The starting design is a 64-residue minibinder that lays two helices, joined by a loop, against an anti-sigma factor antagonist from Streptacidiphilus.

Target: MPAFLRPGDRTTGSYAPRSARPVAAPAAHVCCTHFLVRTDVLDDAVVLRLSGELDRAAVPCLLHAVERALVRGRHRLVLDMEALRFCDAGGVGGLITARRAAEAVAVRMFVARPSRLLRRLLSLCRVSACFPTLP

Starting binder: SKEEELEYLKRRYASAKRMYDALAEERRKGDPDDEDAAEILEDLSAYLAELEERIAAIEREINQ

Predicted structure:
Amino acid sequence: MPAFLRPGDRTTGSYAPRSARPVAAPAAHVCCTHFLVRTDVLDDAVVLRLSGELDRAAVPCLLHAVERALVRGRHRLVLDMEALRFCDAGGVGGLITARRAAEAVAVRMFVARPSRLLRRLLSLCRVSACFPTLP
Amino acid sequence: SKEEELEYLKRRYASAKRMYDALAEERRKGDPDDEDAAEILEDLSAYLAELEERIAAIEREINQ
């Protein structure tokens, strides 16, 4: 059984932007000092707060965080991108892989606070419908 | 290390520059009044300038 399904690992409440205060950062970074994921577990969602630059080199770190989030038993996964400074096509590839992983276990994935650049990249890759945005 | 961070920033700059050039070319061939493309190019230009400044700062530290 994954360690992340242990009793007592829940946070009460529903997702809202800025609802969570920082907790100790997870130690699960693969090798990228320029990309960080912080995890906030709520009653109805797991929120991954992305910061830094999401490129091909950062994708393993993103997917590791997603995998750990998906075993938490929530119906929703939210990728909060307010602190994401940059994303390129390699990063979008990672997001597509993350969506497929969530879909495989019937978890709905949403994006919160994407930049104009990210919105344009998703449109150009014809995957905007795959990443519904939360207000 | 400073050398590793410099190499990372240069790769980041190259990637952002390719995106800028591709979008600028797409806009030139398409609708010149595309407000989204114009705003994204402004954002990329500001980001490129920031990366140039960070690269220069690290190069000064290395060279002293």

The binder's first helix runs across target loop residues His34, Glu53, Asp55, Phe86 and Asp88. Its second meets Arg116, Leu117 and Arg120 on a target helix and reaches target Glu53, Arg85 and Phe86. All structures and binding outcomes here are computed, not measured. Each mutant is made from the baseline, the best design so far, and its swaps carry forward only if it becomes the new baseline.

Does p.Leu23Phe with p.Asp36Glu favour binding or disfavour it? Binder Leu23, in the first helix, and Asp36, in the second, only graze target Arg120. The prediction favours the pair, which becomes the baseline. Phe23 rests against target Leu117, Arg120 and Leu124, while Glu36 lies along target Arg116 and forms salt bridges with Arg119 and Arg120. Binder Asp43 gains a bridge to target Arg116, and binder Glu26 loses its bridge to Arg120. Longer reach probably helps, though neither swap can be credited alone.

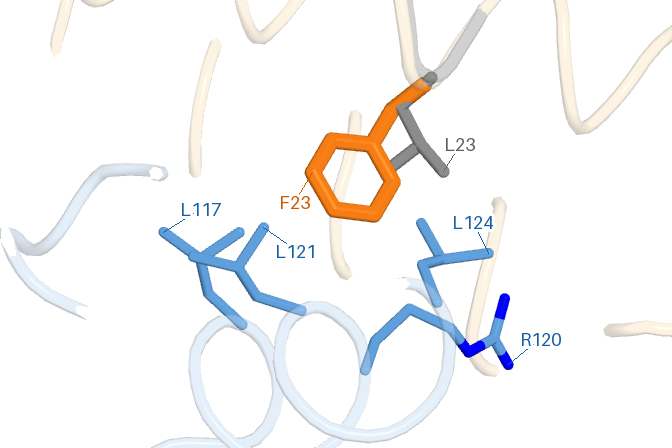
The p.Leu23Phe site beside target Leu117, Arg120, Leu121 and Leu124, with the old side chain gray, the new one orange and target residues blue. Throughout, dashed lines are the polar contacts of just the one model drawn; the text follows the consensus of the predictions, so the two can differ.

Should I expect p.Tyr8Arg with p.Asp43Leu to boost binding? Binder Tyr8, in the first helix, touches target His34 and hydrogen-bonds to Glu53; binder Asp43, in the second, pairs with target Arg116. No, expect a steep decline. The mutant cannot be placed reliably, so its contacts are unknown. Leucine cannot keep the salt bridge, which may be part of the cost.

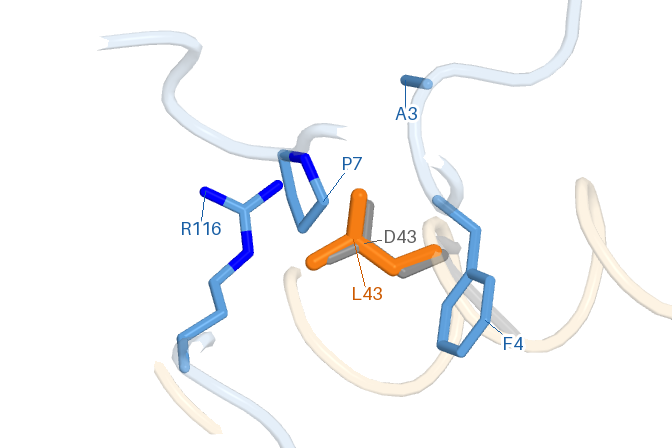
The p.Asp43Leu swap laid onto the baseline pose, near target Ala3, Phe4, Pro7 and Arg116.

Would the mutant with p.Arg12Ile, p.Met19Tyr and p.Glu39Leu be a stronger or a weaker candidate for binding the target? Binder Arg12 lies against target Glu53 and Phe86 and bridges to Asp55. Further along the first helix, Met19 touches target Phe86, Asp88, Leu117 and Leu121, and in the second, Glu39 bridges to target Arg116. Stronger, the prediction suggests, and this becomes the baseline. Ile12 and Leu39 keep the packing without the salt bridges. Tyr19 leaves target Leu117 but hydrogen-bonds to the backbone of Ala89, and binder Ser15 settles against target Phe86. Together, nonpolar packing and the new bond may outweigh the lost charge pairs.

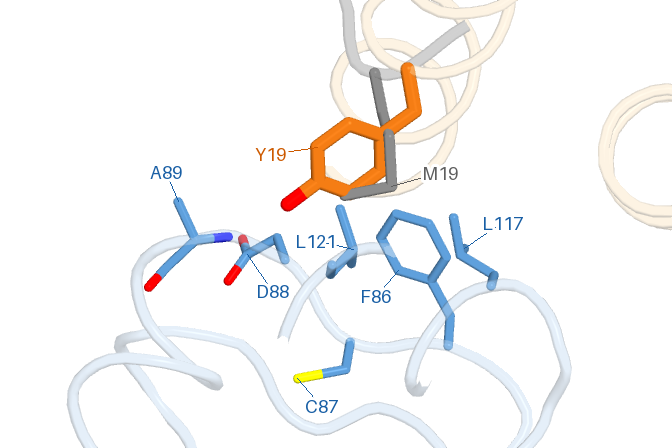
The p.Met19Tyr site among target Phe86, Asp88, Ala89, Leu117 and Leu121.

Does p.Glu50His favour binding or disfavour it? Binder Glu50, in the second helix, forms a salt bridge with target Arg85. Neither, it seems: predicted binding is about the same, and the baseline stays. His50 only brushes that arginine, suggesting that this bridge contributes little.

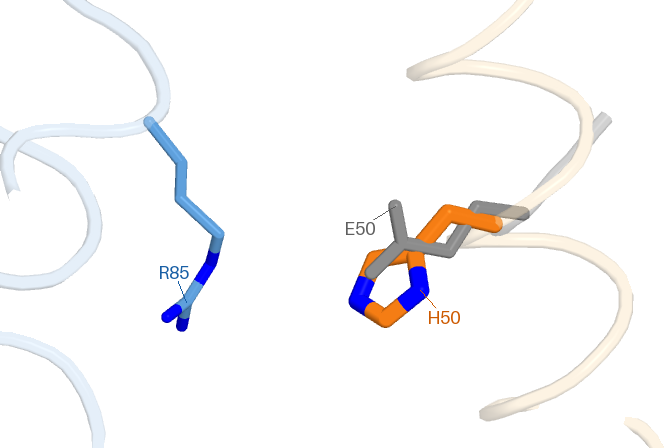
The p.Glu50His site beside target Arg85.

Should I expect p.Asp43Gln to boost binding? Binder Asp43 sets its negative charge against target Arg116. No, expect a large decline. Gln43 instead touches target Leu117 and hydrogen-bonds to its backbone. Binder Glu36 trades its bridge to target Arg120 for one to Arg116, and binder Phe23 leaves target Leu117. Since this swap stands alone, a short acidic side chain appears valuable here, and a neutral hydrogen bond seems a poor substitute.

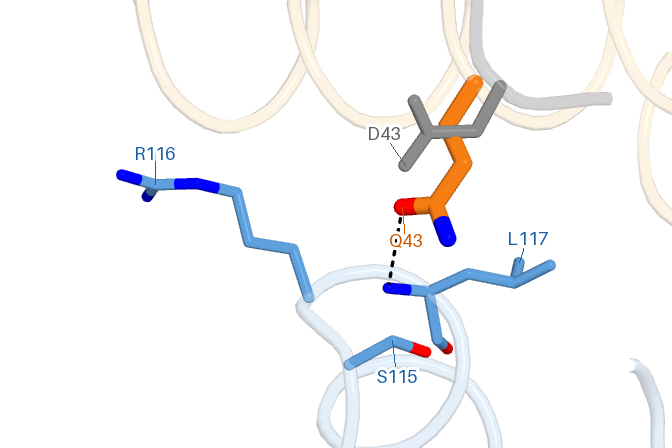
The p.Asp43Gln site beside target Ser115, Arg116 and Leu117.

Would p.Tyr20His with p.Gly30Val make a stronger or a weaker candidate? Neither binder Tyr20, in the first helix, nor Gly30, in the loop, keeps steady contact with the target. Much weaker, by prediction, and no dependable pose emerges. Direct contacts do not explain this; the binder's own fold may be disturbed.

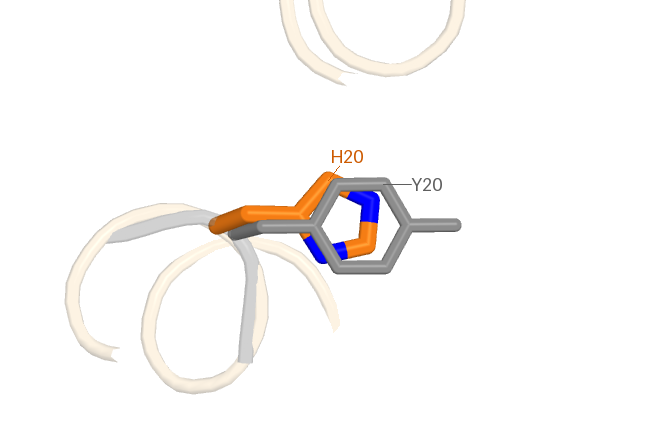
The p.Tyr20His swap laid onto the baseline pose, with no target residue close enough to draw.

Does p.Tyr8Asn with p.Tyr19Pro favour binding or disfavour it? Binder Tyr8 meets target His34 and Glu53, while binder Tyr19 meets target Phe86, Asp88, Ala89 and Leu121. The prediction strongly disfavours it and leaves the binder's placement uncertain. Proline lacks the backbone hydrogen that a helix uses for bonding, so it may distort the first helix as well as removing the ring's contacts. Its share of the loss is not isolated.

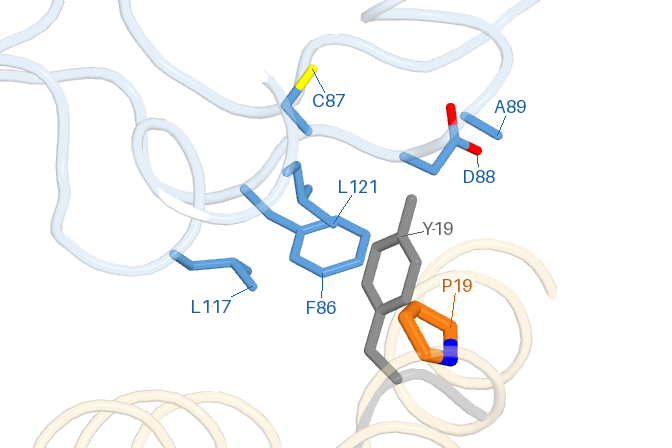
The p.Tyr19Pro swap on the baseline pose, near target Phe86, Asp88, Ala89 and Leu121.

Should I expect p.Tyr8Leu, p.Asp34Leu and p.Glu50Asp together to boost binding? Binder Tyr8 touches target His34 and Glu53, Asp34 in the binder's loop pairs with target Arg120, and binder Glu50 pairs with target Arg85. No, expect a sharp decline. There is no trustworthy pose to inspect. Replacing the loop's acid with a greasy side chain beside an arginine is one plausible cause among several.

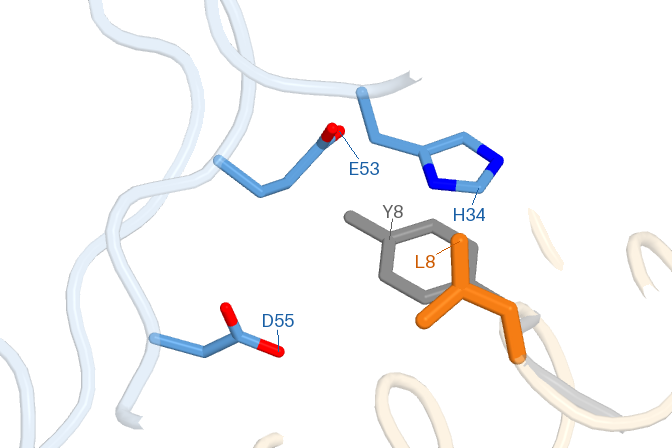
The p.Tyr8Leu swap on the baseline pose, near target His34, Glu53 and Asp55.

Would p.Glu26Tyr with p.Arg27Val make a stronger or a weaker candidate? Both positions lie late in the binder's first helix, without lasting target contact in the baseline. Stronger, as modelled, and the mutant becomes the baseline. Tyr26 just grazes target Arg120, and Val27 makes no steady contact. Binder Tyr19 loses its contacts with target Asp88 and Ala89, and binder Phe23 leaves target Leu117, so the contacts do not account for the gain.

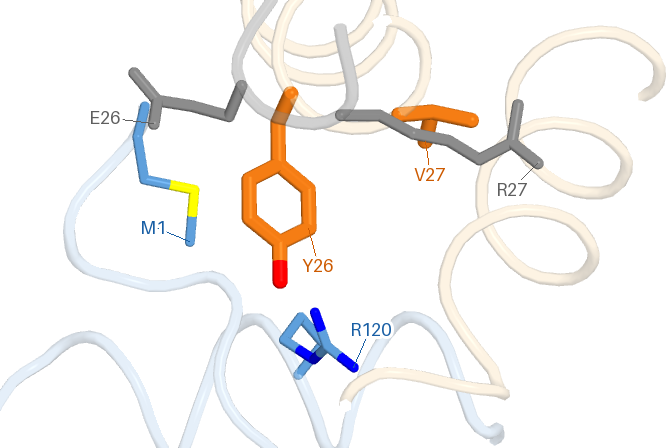
The p.Glu26Tyr and p.Arg27Val sites with target Met1 and Arg120.

Does p.Lys2Pro with p.Ala38Ile favour binding or disfavour it? Binder Lys2 sits at the start of the first helix and Ala38 in the second, and neither engages the target. The prediction disfavours it heavily. The new residues also stay off the target, leaving the loss unexplained by contacts. Isoleucine suits a helix less well than alanine, which might contribute.

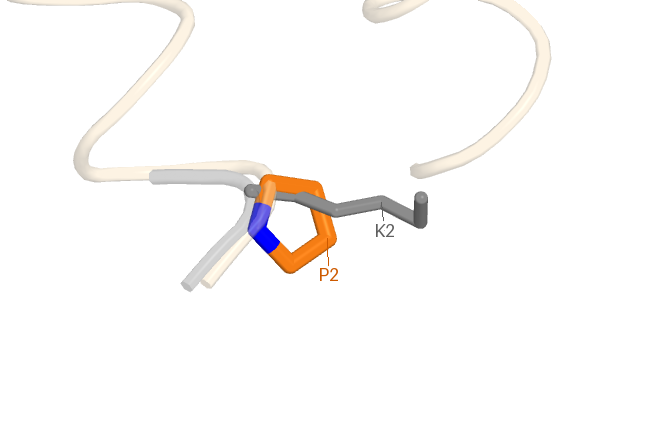
The p.Lys2Pro site, with no target residue near enough to show.

Should I expect p.Ser15Arg with p.Ile40Glu to boost binding? Binder Ser15, in the first helix, lightly touches target Phe86 and Asp88; binder Ile40, in the second, nestles against target Arg116, Leu117 and Arg120. No, a large decline is predicted, with no settled pose. Despite the nearby arginines, position 40 probably needs nonpolar surface to meet the leucine and the arginines' carbon stems. Arginine may also be too bulky at position 15.

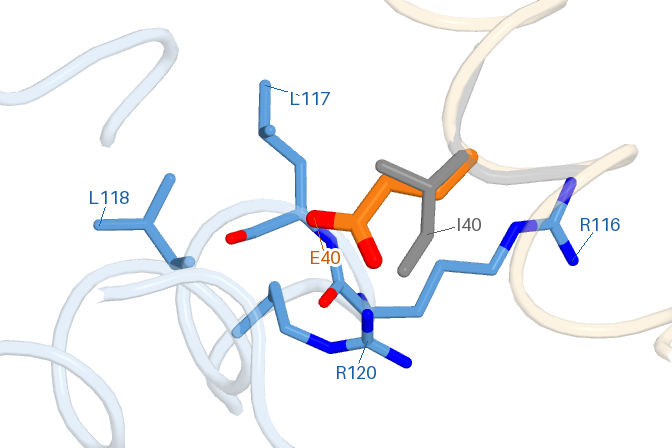
The p.Ile40Glu swap on the baseline pose, near target Arg116, Leu117, Leu118 and Arg120.

Would p.Ala22Gly with p.Phe23Asp make a stronger or a weaker candidate? In the binder's first helix, Ala22 has no steady target partner, and Phe23 now only skims target Arg120. Far weaker, the prediction suggests. Asp23 bridges to that arginine, but binder Asp34 loses its own bridge to it. Binder Ile40 leaves target Leu117, while binder Ile12 gains contact with target Phe86. The new charge pair may merely displace an existing one, and glycine may loosen the helix.

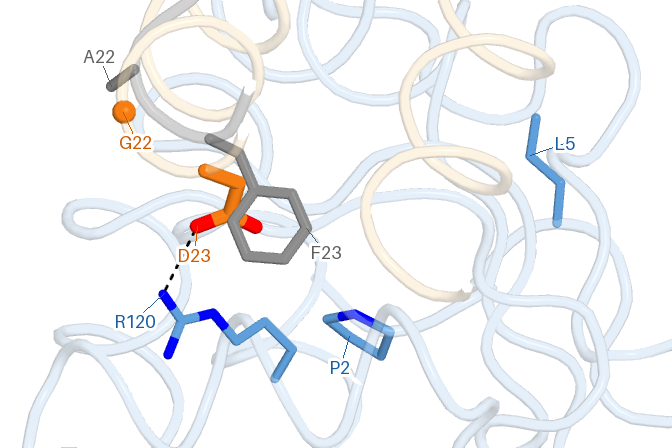
The p.Phe23Asp and p.Ala22Gly sites with target Pro2, Leu5 and Arg120.

Does p.Tyr8Phe with p.Leu44Phe favour binding or disfavour it? Binder Tyr8 now rests on target His34 and Ala57, and binder Leu44, in the second helix, on target Leu117. The computed result disfavours it by a wide margin. Phe8 keeps only target His34, and Phe44 reaches target Leu117 and Leu121. Binder Tyr19 regains target Asp88 and Ala89, but binder Asp34 and Ile40 lose target Arg120 and Leu117, respectively. The larger ring at position 44 may push its neighbours out of place.

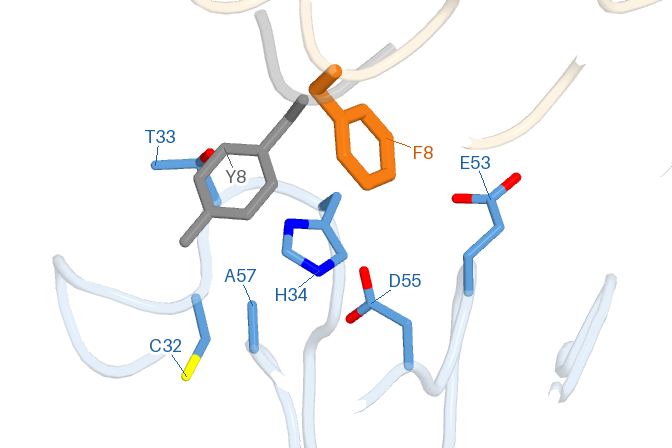
The p.Tyr8Phe site near target Thr33, His34, Glu53, Asp55 and Ala57.

Should I expect p.Leu39Ile with p.Asp43Ser to boost binding? Both binder residues hold target Arg116, Leu39 by packing and Asp43 by charge. No, expect a severe decline. No convincing placement is found. Loss of the acid fits the earlier results at position 43, though the altered branching at position 39 could also matter.

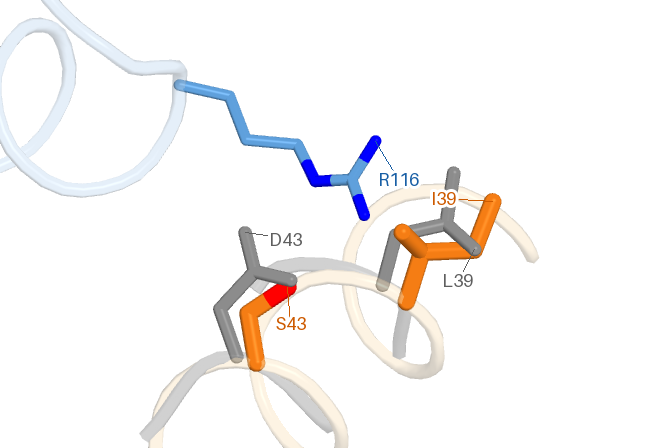
The p.Asp43Ser and p.Leu39Ile swaps on the baseline pose, beside target Arg116.

Would p.Tyr8His with p.Asp43Ser make a stronger or a weaker candidate? Binder Tyr8 touches target His34 and Ala57, and binder Asp43 bridges to target Arg116. Much weaker, as computed. His8 keeps target His34, but Ser43 finds no steady partner. Binder Asp34, Glu36 and Leu39 lose their holds on target Arg120, Arg119 and Arg116, respectively, and binder Arg54 comes near the like charge of target Arg85. Asp43 may therefore help seat the binder along the whole arginine-rich helix.

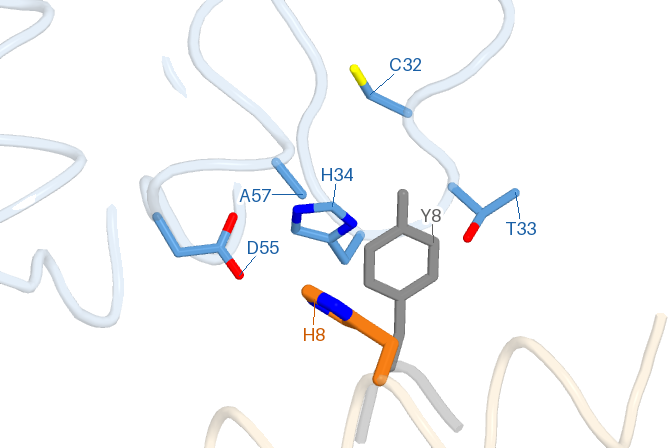
The p.Tyr8His site near target Thr33, His34, Asp55 and Ala57.

Does combining p.Leu39Val, p.Tyr47Thr and p.Glu50Leu favour binding or disfavour it? Along the binder's second helix, Leu39 touches target Arg116, Tyr47 hydrogen-bonds to target Glu53 while lying against Arg85 and Phe86, and Glu50 pairs with target Arg85. The prediction strongly disfavours it, and the pose is unresolved. Because the bridge at position 50 seems dispensable, losing the tyrosine is a likelier cause, although the swaps are not separated.

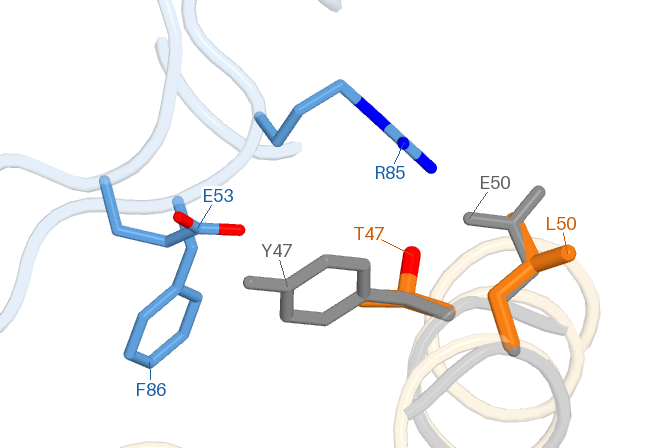
The p.Tyr47Thr and p.Glu50Leu swaps on the baseline pose, near target Glu53, Arg85 and Phe86.

Should I expect p.Ile12Ala with p.Ser15Phe to boost binding? Binder Ile12 sits against target Glu53 and Asp55, and binder Ser15 brushes target Phe86 and Asp88. No, expect a large decline. The binder adopts a different pose, with Ala12 grazing target Leu117 and Phe15 against target Leu117 and Leu118. Shrinking one side chain while enlarging its neighbour probably spoils the fit to the target's loops.

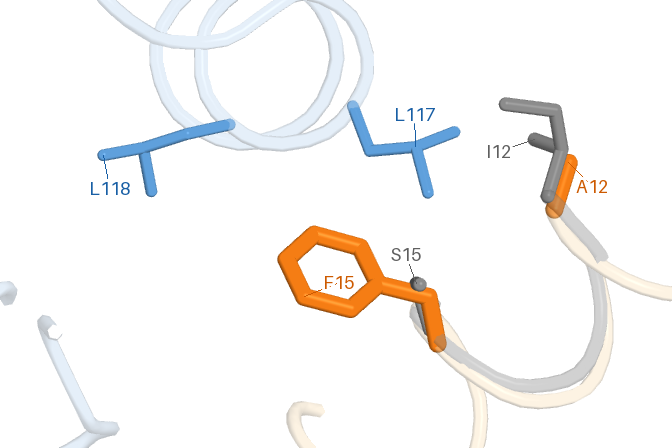
The p.Ser15Phe and p.Ile12Ala sites beside target Leu117 and Leu118, with the old binder laid onto the new pose.

Would the p.Gly30Val mutant be a stronger or a weaker candidate? Gly30 lies in the binder's loop and has no regular target partner. Weaker, the prediction suggests. Val30 has none either, so the interface offers no explanation. Glycine permits backbone angles that valine resists, and the turn between the helices may rely on them.

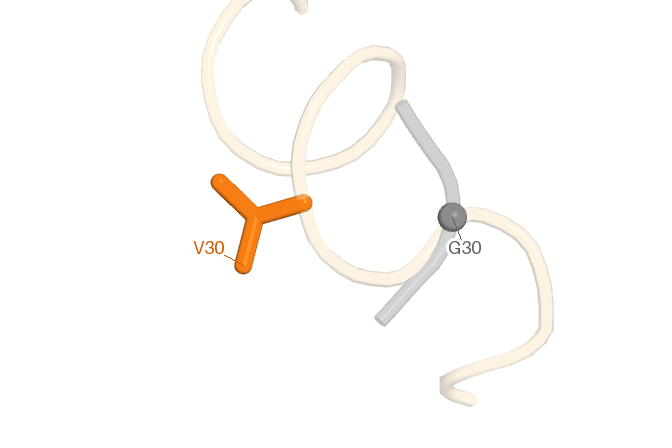
The p.Gly30Val site, with no target residue within drawing range.

Does p.Tyr8Ser favour binding or disfavour it? The ring of binder Tyr8 lies against target His34 and Ala57. The prediction favours it, and the mutant becomes the baseline. Ser8 still touches target His34, binder Ile12 now does too, and binder Glu5 reaches target Thr33. A small side chain may let the helix settle closer to this loop. Every earlier swap at position 8 comes with other changes, so those losses do not show that tyrosine is needed.

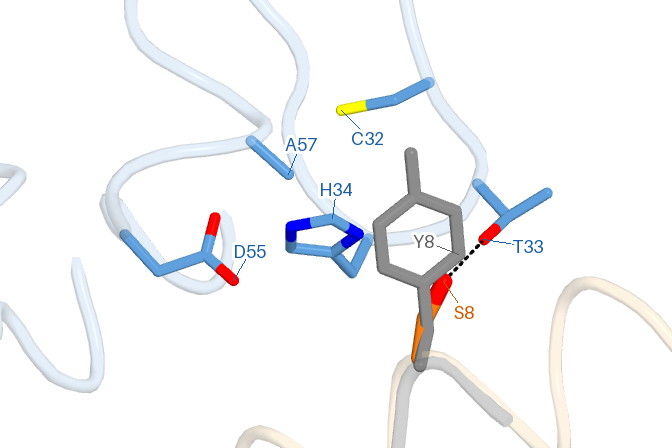
The p.Tyr8Ser site near target Thr33, His34, Asp55 and Ala57.

This mutant is the best design overall, with a confidently modelled interface and predicted binding far better than at the start. It carries p.Tyr8Ser, p.Arg12Ile, p.Met19Tyr, p.Leu23Phe, p.Glu26Tyr, p.Arg27Val, p.Asp36Glu and p.Glu39Leu.

Final binder: SKEEELESLKRIYASAKRYYDAFAEYVRKGDPDDEEAALILEDLSAYLAELEERIAAIEREINQ

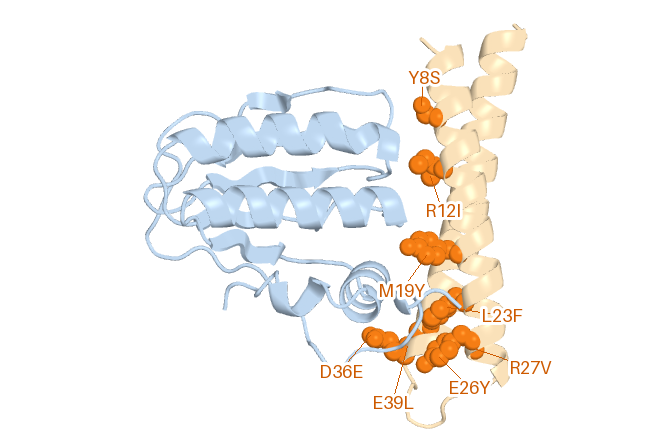
The whole final complex, with the target pale blue, the binder pale orange and side chains that differ from the start as orange spheres.

Against the target's arginine-rich helix, the predictions favour nonpolar packing bordered by acids. Binder Phe23, Leu39, Ile40 and Leu44 cover target Arg116, Leu117 and Arg120, while binder Asp34, Glu36 and Asp43 pair with target Arg120, Arg119 and Arg116, respectively. The case for an acid is clearest at position 43; the others rest on combined swaps.

Against the target's loops, the predictions favour small serines at binder positions 8 and 15, isoleucine at 12 and tyrosine at 47, whose ring and hydroxyl suit target Phe86 and Glu53. Binder Tyr19 adds aromatic contact with target Leu121, while the charge at position 50 appears optional. The predictions disfavour removing binder Asp43 or putting valine at position 30. With less certainty, they also argue against a charge at 23 or 40, extra bulk at 15 or 44, and proline or glycine within the first helix.